# Shaping a nanobody against a multi-ubiquitin domain-containing protein

The target is a multi-ubiquitin domain-containing protein from Hyphomicrobiales bacteria. Its binding site combines an acidic and aromatic strand, the loop that follows it, and a neighbouring helix.

Target sequence: MSRSSLPPVAALLDRGKTMAEKHESKLIINKKEYEWPQRVITGTEIKVLANSPADWVVNEIVPGPGGDPEISNDQKVDLDQQSEPKGIKRFTTRKATTSPGAA

Starting nanobody (VHH): EVQLVESGGGVVQPGGSLRLSCAASGSVGRILVMAWYRQAPGKQRELVALILSNGLTDSADSVKGRFTISRVNAKDTVYLQMNSLRPEDTALYYCYMTFGRRGGSKSYWGQGTLVTVSS

The two are predicted to dock like this:
């Protein structure tokens, strides 16, 4: 179900009083939409959701010029849609690039 | 459609133990996340513990060292072992599971099982 608009505060409180609130975060990995049980996710957890190997690289797709930052395995990302960048956060996972100059 | 069935809730004295279980039926696809949430009357729902498909676990600070989440290999079943129970652990406990689907994932919630910790 899409939550493109929020109900009034009173309606949310009424639903919370009559039944358990069910909240999960949403994120997009490799153009697919996933649900996550917390507001915060790590790079490792992103790879588990996407069924990506542990040694793959995670990047967050951010708006604007410049590169997409890498999310390390233990780095925490806030999935709240009001956090920057606003909206559902987007990620990619891909094989690490092997550089001939890396030592 | 996936259905989650919780069991194991009940009334227990402080210091006691309970084991909650949750089994998925009708499931298709890979289970990505299994978790337990709880909600006490008048409070916000909170995550208690989760276990990922790769076996990694995490839990709320308030239950660390007392609650252990685990899964049974080859089954769509998750457990919550609750030890050293306290009155503040009294809540409706919900099972949550996320399954892989074409286009991403889909999550499901159980109906909840009540845990009451009182003398």
């Amino acid at each position: 179900m899409s939550r493109s608009s929020l109900p009034p505060v009173a309606a949310l409180l009424d639903r919370g009083k009559t039944m358990a609130e069910k909240h999960e975060s949403k994120l997009i990995i490799n153009k697919k939409e996933y649900e996550w049980p917390q507001r915060v996710i790590t790079g490792t957890e992103i790879k588990v959701l996407a069924n990506s190997p542990a040694d793959w690289v995670v990047n967050e797709i951010v708006p604007g010029p410049g590169g997409d930052p890498e999310i390390s395995n233990d780095q925490k990302v806030d999935l709240d849609q009001q956090s920057e960048p606003k909206g559902i956060k987007r990620f990619t996972t891909r094989k690490a690039t092997t550089s001939p100059g890396a030592a | 459609e996936v259905q989650l069935v919780e069991s194991g809730g009940g009334v227990v004295q402080p210091g006691g133990s309970l084991r909650l279980s949750c089994a998925a039926s009708g499931s298709v696809g890979r289970i990505l996340v299994m978790a337990w949430y709880r909600q006490a009357p008048g409070k916000q729902r909170e995550l208690v513990a989760l276990i990922l498909s790769n076996g990694l676990t995490d839990s709320a600070d308030s239950v660390k060292g007392r609650f252990t989440i685990s899964r049974v290999n080859a089954k769509d079943t998750v457990y919550l072992q609750m030890n050293s129970l306290r009155p503040e652990d009294t809540a409706l406990y919900y099972c949550y599971m996320t399954f892989g689907r074409r286009g991403g994932s889909k999550s499901y919630w159980g109906q909840g099982t009540l845990v009451t910790v009182s003398s």

Numbering runs sequentially along each chain, not by an antibody scheme. The target's strand includes Glu33, Tyr34, Glu35 and Trp36, its loop Pro37 and Gln38, and its helix Thr44, Glu45, Val48 and Leu49. The nanobody meets them with its three variable loops, CDR1 to CDR3, and part of its framework.

All structures and binding effects here are computed predictions, and none comes from a laboratory measurement. Each variant is made from and compared with the template, meaning the best design so far. Substitutions always refer to the binder.

## CDR3 and the edge of CDR2

Does combining D58Q with S105N give the target a stronger partner than the template? No, a far weaker one is predicted. The binder's Asp58, in CDR2, only grazes the target's Gln38. Its Ser105, in CDR3, hydrogen-bonds to the backbone of target Glu33 and Glu35 and rests against Tyr34. The variant has no reliable binding pose, and this pair alone cannot show which substitution is responsible.

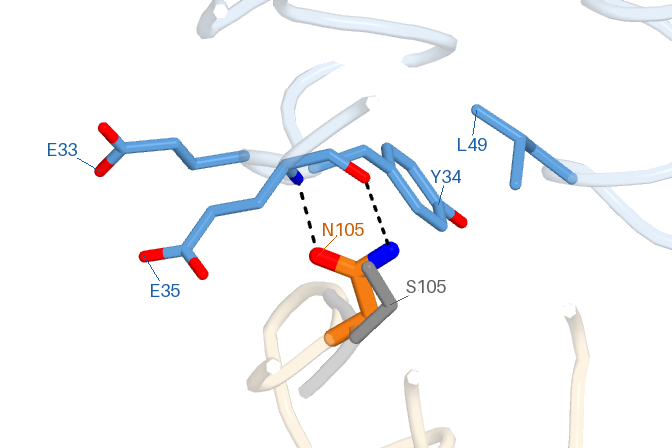
S105N near target Glu33, Tyr34, Glu35 and Leu49, with the old side chain in gray, the new one in orange and target residues in blue. Each close-up shows one of several predicted models, with close polar atoms joined by dashes; the text goes by what most predictions agree on, which may be fewer bonds.

Is the L56G variant worth synthesizing for tighter binding? Probably not, as predicted binding is about the same. Leu56 in the binder's CDR2 just brushes the target's Thr44, and glycine makes no lasting contact. The leucine seems to contribute little here, and the template stays.

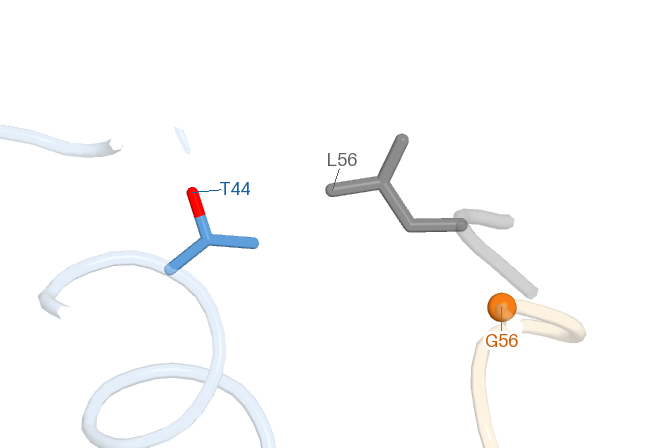
L56G beside target Thr44.

Is T98V harmful or helpful to the complex? Helpful, by prediction, and it becomes the template. Both side chains at this CDR3 position touch the target's Glu35 only lightly. The pose shifts, costing binder Tyr37 its packing on target Pro37, binder Arg45 its packing on target His23, and binder Ser107 its backbone hydrogen bond to Glu35. These losses do not explain a gain. Valine swaps a hydroxyl for a methyl, which may suit the loop's own packing.

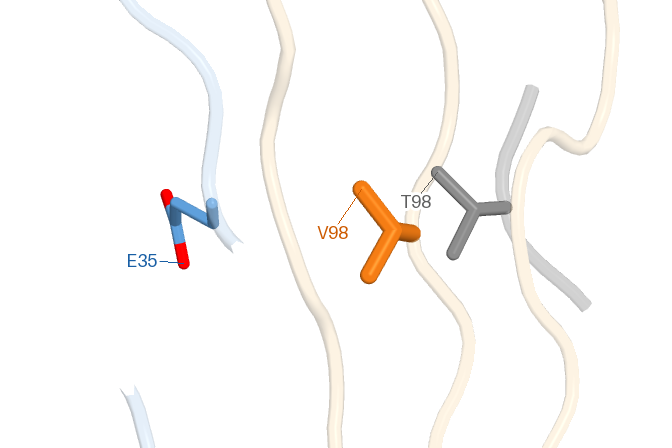
T98V beside target Glu35.

## CDR1 and CDR3 along the target's strand

Does L32Q make the nanobody a stronger partner? No, the prediction is far weaker. Leu32 in the binder's CDR1 lies against the target's Tyr34 and Leu49, bridging strand and helix. Glutamine reaches both, though the pose moves. A polar amide probably fits this hydrophobic patch poorly even while touching the same residues.

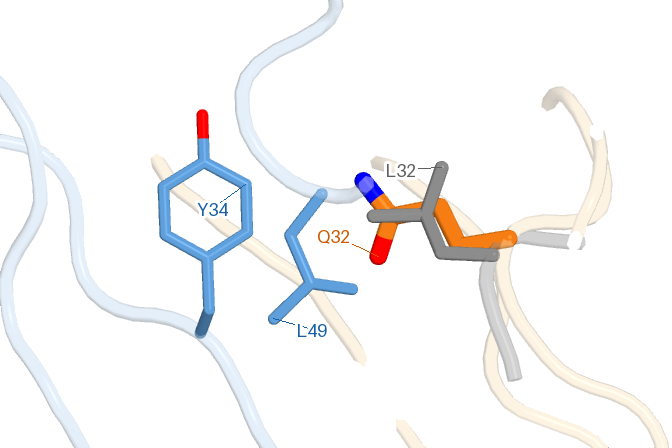
L32Q with target Tyr34 and Leu49.

Would a variant carrying L32Y and G103S be worth making? No, it is expected to bind far worse. In the template, binder Leu32 covers target Tyr34 and Leu49, while Gly103 in CDR3 pairs backbone to backbone with target Glu33. The variant finds no convincing placement. Tyrosine may be too bulky, or serine may restrict a bend that glycine allows, but the two effects cannot be separated.

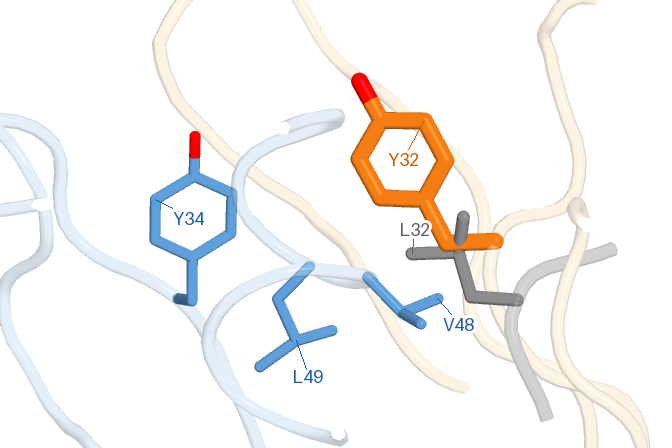
L32Y with target Tyr34, Val48 and Leu49.

Does S105N on its own help or harm the complex? It does great harm to predicted binding. Serine's backbone bonds to target Glu33 and Glu35 and its fit against Tyr34 give way to an uncertain pose. Asparagine is also polar, so the likely trouble is its larger size where the chains run close together. This substitution could by itself account for the earlier result with D58Q.

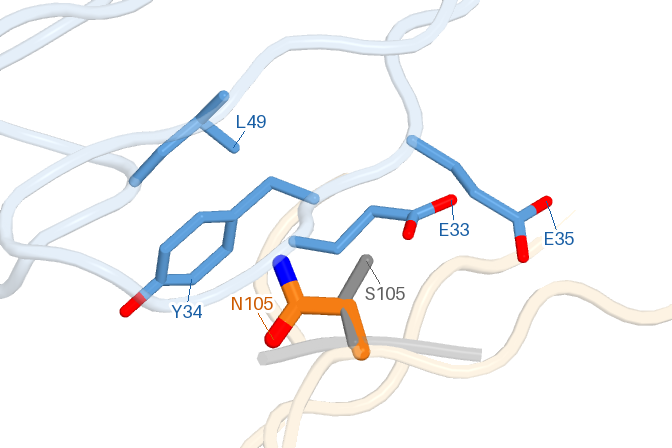
S105N laid onto the template's pose, near target Glu33, Tyr34, Glu35 and Leu49.

Does S107Y give the target a stronger partner? No, a much weaker one in the model. The binder's Ser107, in CDR3, hydrogen-bonds to the target's Glu35, whereas the tyrosine variant cannot be placed with confidence. Tyrosine keeps a hydroxyl but holds it at the end of a large ring, probably too far out to do the same job.

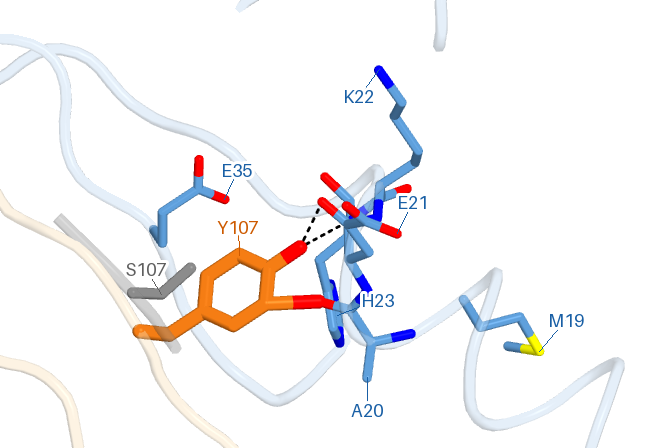
S107Y with target Glu35 and the stretch from Met19 to His23.

Is V98S worth synthesizing? No, it is predicted to bind worse. Like valine, serine makes only glancing contact with the target's Glu35. As the pose shifts, binder Tyr37 trades target His23 for Pro37, and binder Ser107 regains its backbone bond to Glu35, so restored contacts do not guarantee a better design. Valine outperforms both threonine and serine, suggesting that position 98 prefers a nonpolar side chain.

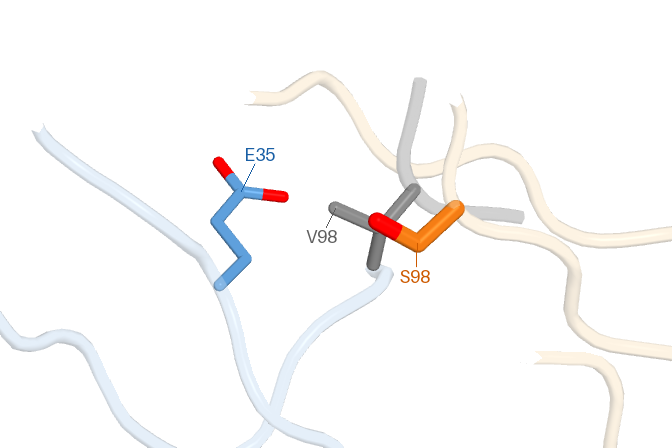
V98S beside target Glu35.

Is S105Y harmful or helpful? Very harmful, according to the prediction. An aromatic ring might seem a good neighbour for the target's Tyr34, but no dependable pose remains to replace serine's packing there or its bonds to Glu33 and Glu35. As with asparagine, lack of room is a plausible cause.

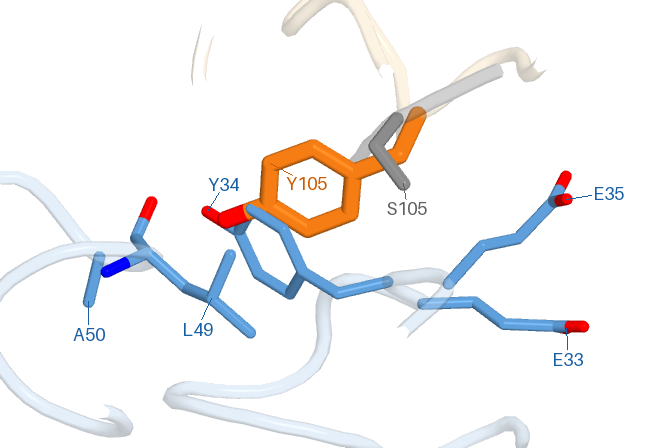
S105Y laid onto the template's pose, near target Glu33, Tyr34, Glu35, Leu49 and Ala50.

## CDR2, the helix and the adjoining strand

Does L52M offer the target a stronger partner? Yes, a stronger one is predicted, and this variant is the new template. Leu52 in the binder's CDR2 sits against target Trp36, Glu45 and Val48. Methionine keeps those contacts and reaches Leu49, probably because its longer, flexible chain fills the space between strand and helix more fully. The pose also adjusts, moving binder Tyr37 from target His23 to Pro37 and restoring binder Ser107's backbone bond to Glu35.

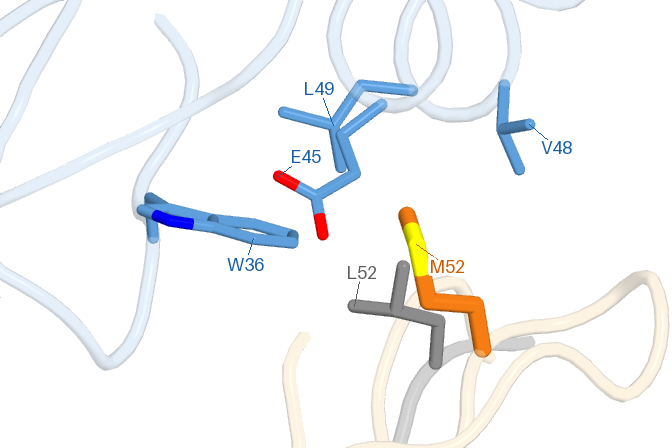
L52M among target Trp36, Glu45, Val48 and Leu49.

Is the pairing of D58P and S105G worth making? No, its computed binding is far worse. The pose shifts, and binder position 58 exchanges a light touch on target Gln38 for packing against Glu45. Gly105 still bonds to the backbone of target Glu33 and Glu35 but loses serine's contact with Tyr34. Glycine may loosen CDR3, or proline may strain the backbone around position 58, and neither is tested alone.

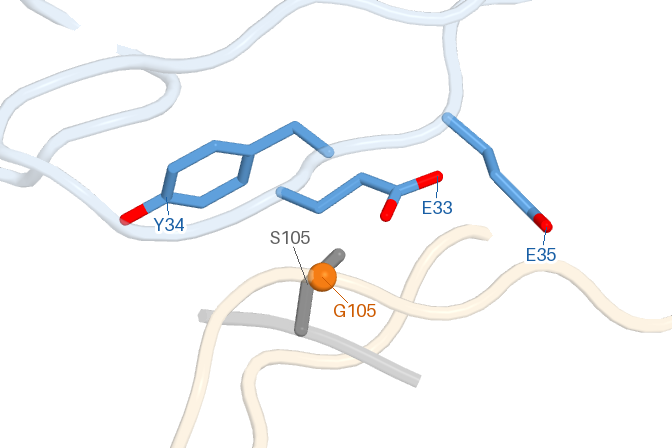
S105G along target Glu33, Tyr34 and Glu35.

Are S53H and F99I together harmful or helpful? They are predicted to help, and both enter the template. Ser53 in the binder's CDR2 scarcely reaches the target's Val48, while histidine packs against it and hydrogen-bonds to its backbone. Position 99 in CDR3 has no consistent target contact as either phenylalanine or isoleucine. Histidine offers the visible explanation, but isoleucine could act through the loop's shape, so the credit belongs to the pair.

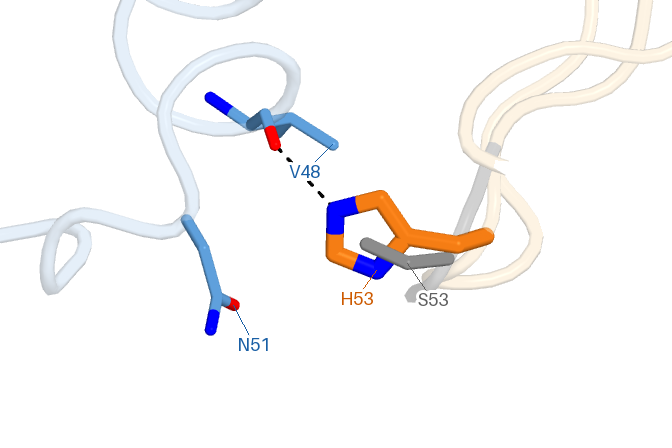
S53H near target Val48 and Asn51.

Does L56T yield a stronger partner than this template? No, a weaker one is expected. Binder Leu56 now skims target Thr44 and Glu45, whereas threonine holds no steady contact and the pose moves. Glycine also lost contact, yet was neutral in an earlier template, so contact loss alone does not explain the result. Threonine's branching next to the backbone may disturb CDR2.

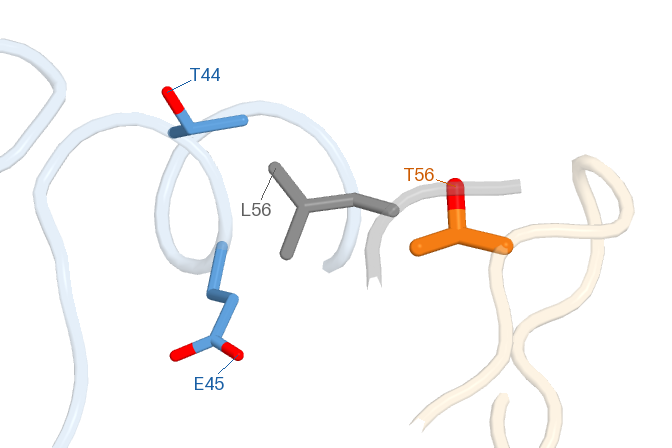
L56T near target Thr44 and Glu45.

## Around the strand's Tyr34 and Glu35

Is S107D worth synthesizing for tighter binding? No, much poorer binding is predicted. Binder Ser107 now rests against the target's Glu35, and with aspartate the complex has no trustworthy pose. A negative charge beside glutamate is probably repelled. Together with the tyrosine result, this suggests that the position suits a small, uncharged residue.

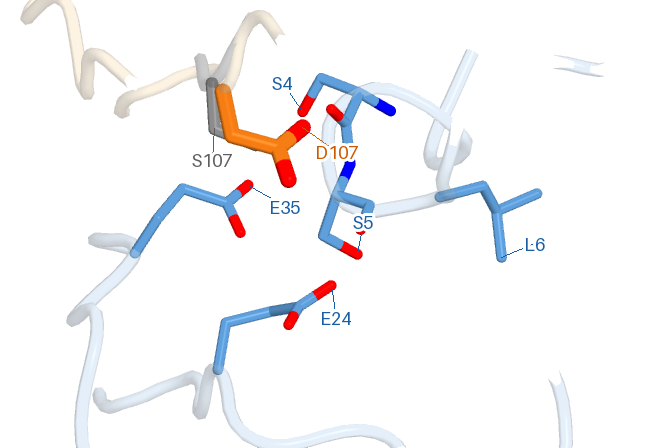
S107D laid onto the template's pose, with target Ser4, Ser5, Leu6, Glu24 and Glu35.

Does L32P help or harm the complex? The predicted harm is large. Proline keeps leucine's contact with target Leu49 but loses Tyr34. Elsewhere, binder Leu50 leaves target Pro37, binder His53 loses its bond to Val48, and binder Val98 no longer packs on Glu35. Nonpolar character is apparently not enough, since proline lacks leucine's reach and may also reshape CDR1.

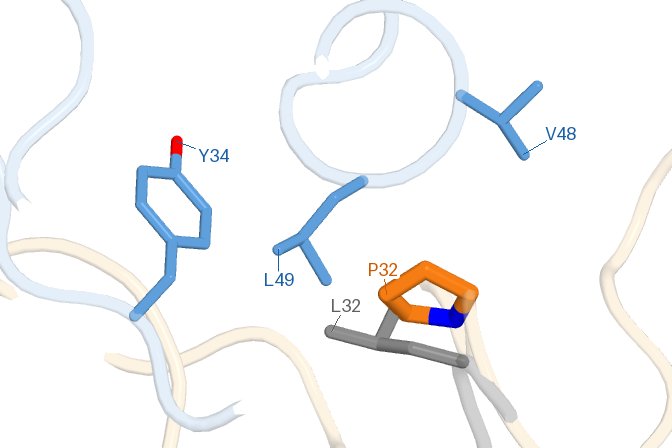
L32P with target Tyr34, Val48 and Leu49.

Do R30P and S105K together give the target a stronger partner? No, the modelled partner is far weaker. Arg30 in the binder's CDR1 has only marginal contact with target Asn51, while Ser105 lies along Glu33, Tyr34 and Glu35. The variant settles into no clear pose. Lysine's charge might complement the glutamates, but its length is a likely liability given the other results at 105. The proline may share the blame.

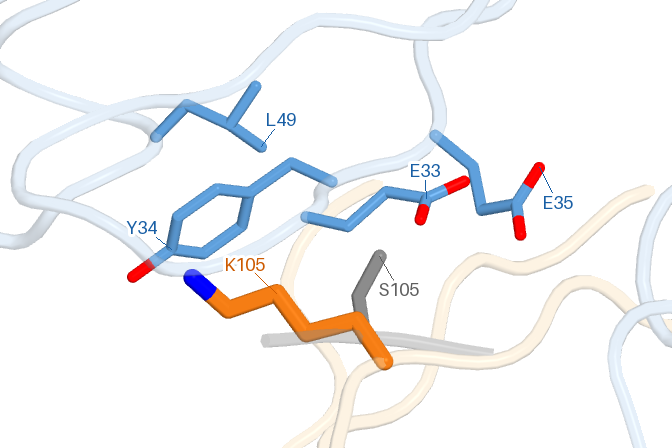
S105K laid onto the template's pose, near target Glu33, Tyr34, Glu35 and Leu49.

Is the K106V variant worth making? Probably not, because computed binding is essentially unchanged. Lysine and valine at this CDR3 position both just graze the target's Glu35. The positive charge seems to add little despite the nearby acid, and the template keeps its lysine.

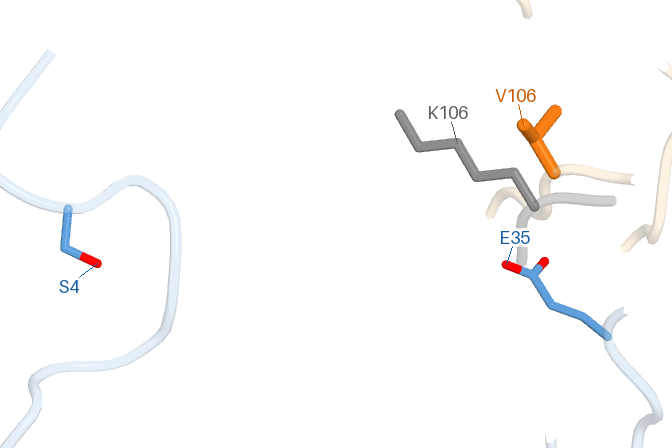
K106V with target Ser4 and Glu35.

## What this target wants from a binder

The best design carries T98V, L52M, S53H and F99I. It has a confidently modelled interface and is predicted to bind far better than the starting nanobody.

Final sequence: EVQLVESGGGVVQPGGSLRLSCAASGSVGRILVMAWYRQAPGKQRELVALIMHNGLTDSADSVKGRFTISRVNAKDTVYLQMNSLRPEDTALYYCYMVIGRRGGSKSYWGQGTLVTVSS

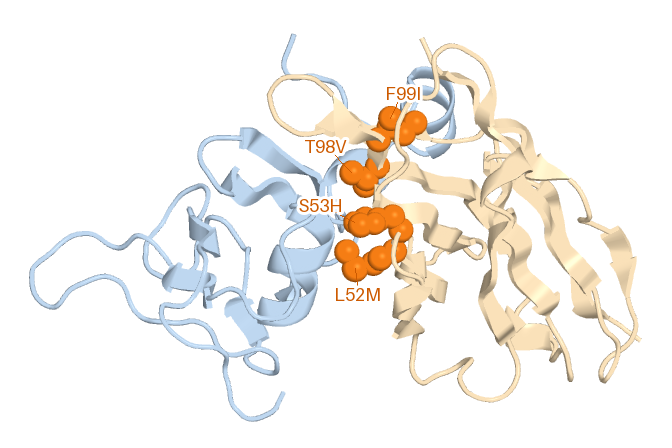
The whole final complex, with the target in pale blue, the binder in pale orange and the side chains that differ from the start as orange spheres.

Along the target's Glu33 to Glu35, the predictions favor a close-fitting CDR3, with Gly103 and Ser105 making backbone hydrogen bonds and Ser107 lying against Glu35. They also favor valine over small polar residues at binder position 98.

On the hydrophobic surface between strand and helix, they favor nonpolar side chains with the right reach: binder Leu32 across target Tyr34 and Leu49, and binder Met52 against Trp36, Glu45, Val48 and Leu49. Binder His53 adds packing and a hydrogen bond at Val48, though its benefit is seen only alongside Ile99. Binder Val33, Tyr37, Leu47 and Leu50 cover the target's Trp36 to Gln38, and binder Arg45 forms a salt bridge with target Glu24, but these positions are untested. Binder Asp58 remains close to the like-charged target Glu45, with no evidence that replacing it helps.

The predictions argue against larger residues at binder position 105, bulk or negative charge at 107, glutamine or proline at 32, and threonine at 56. Above all, they favor keeping the small serines against the strand while filling out the packing against the helix.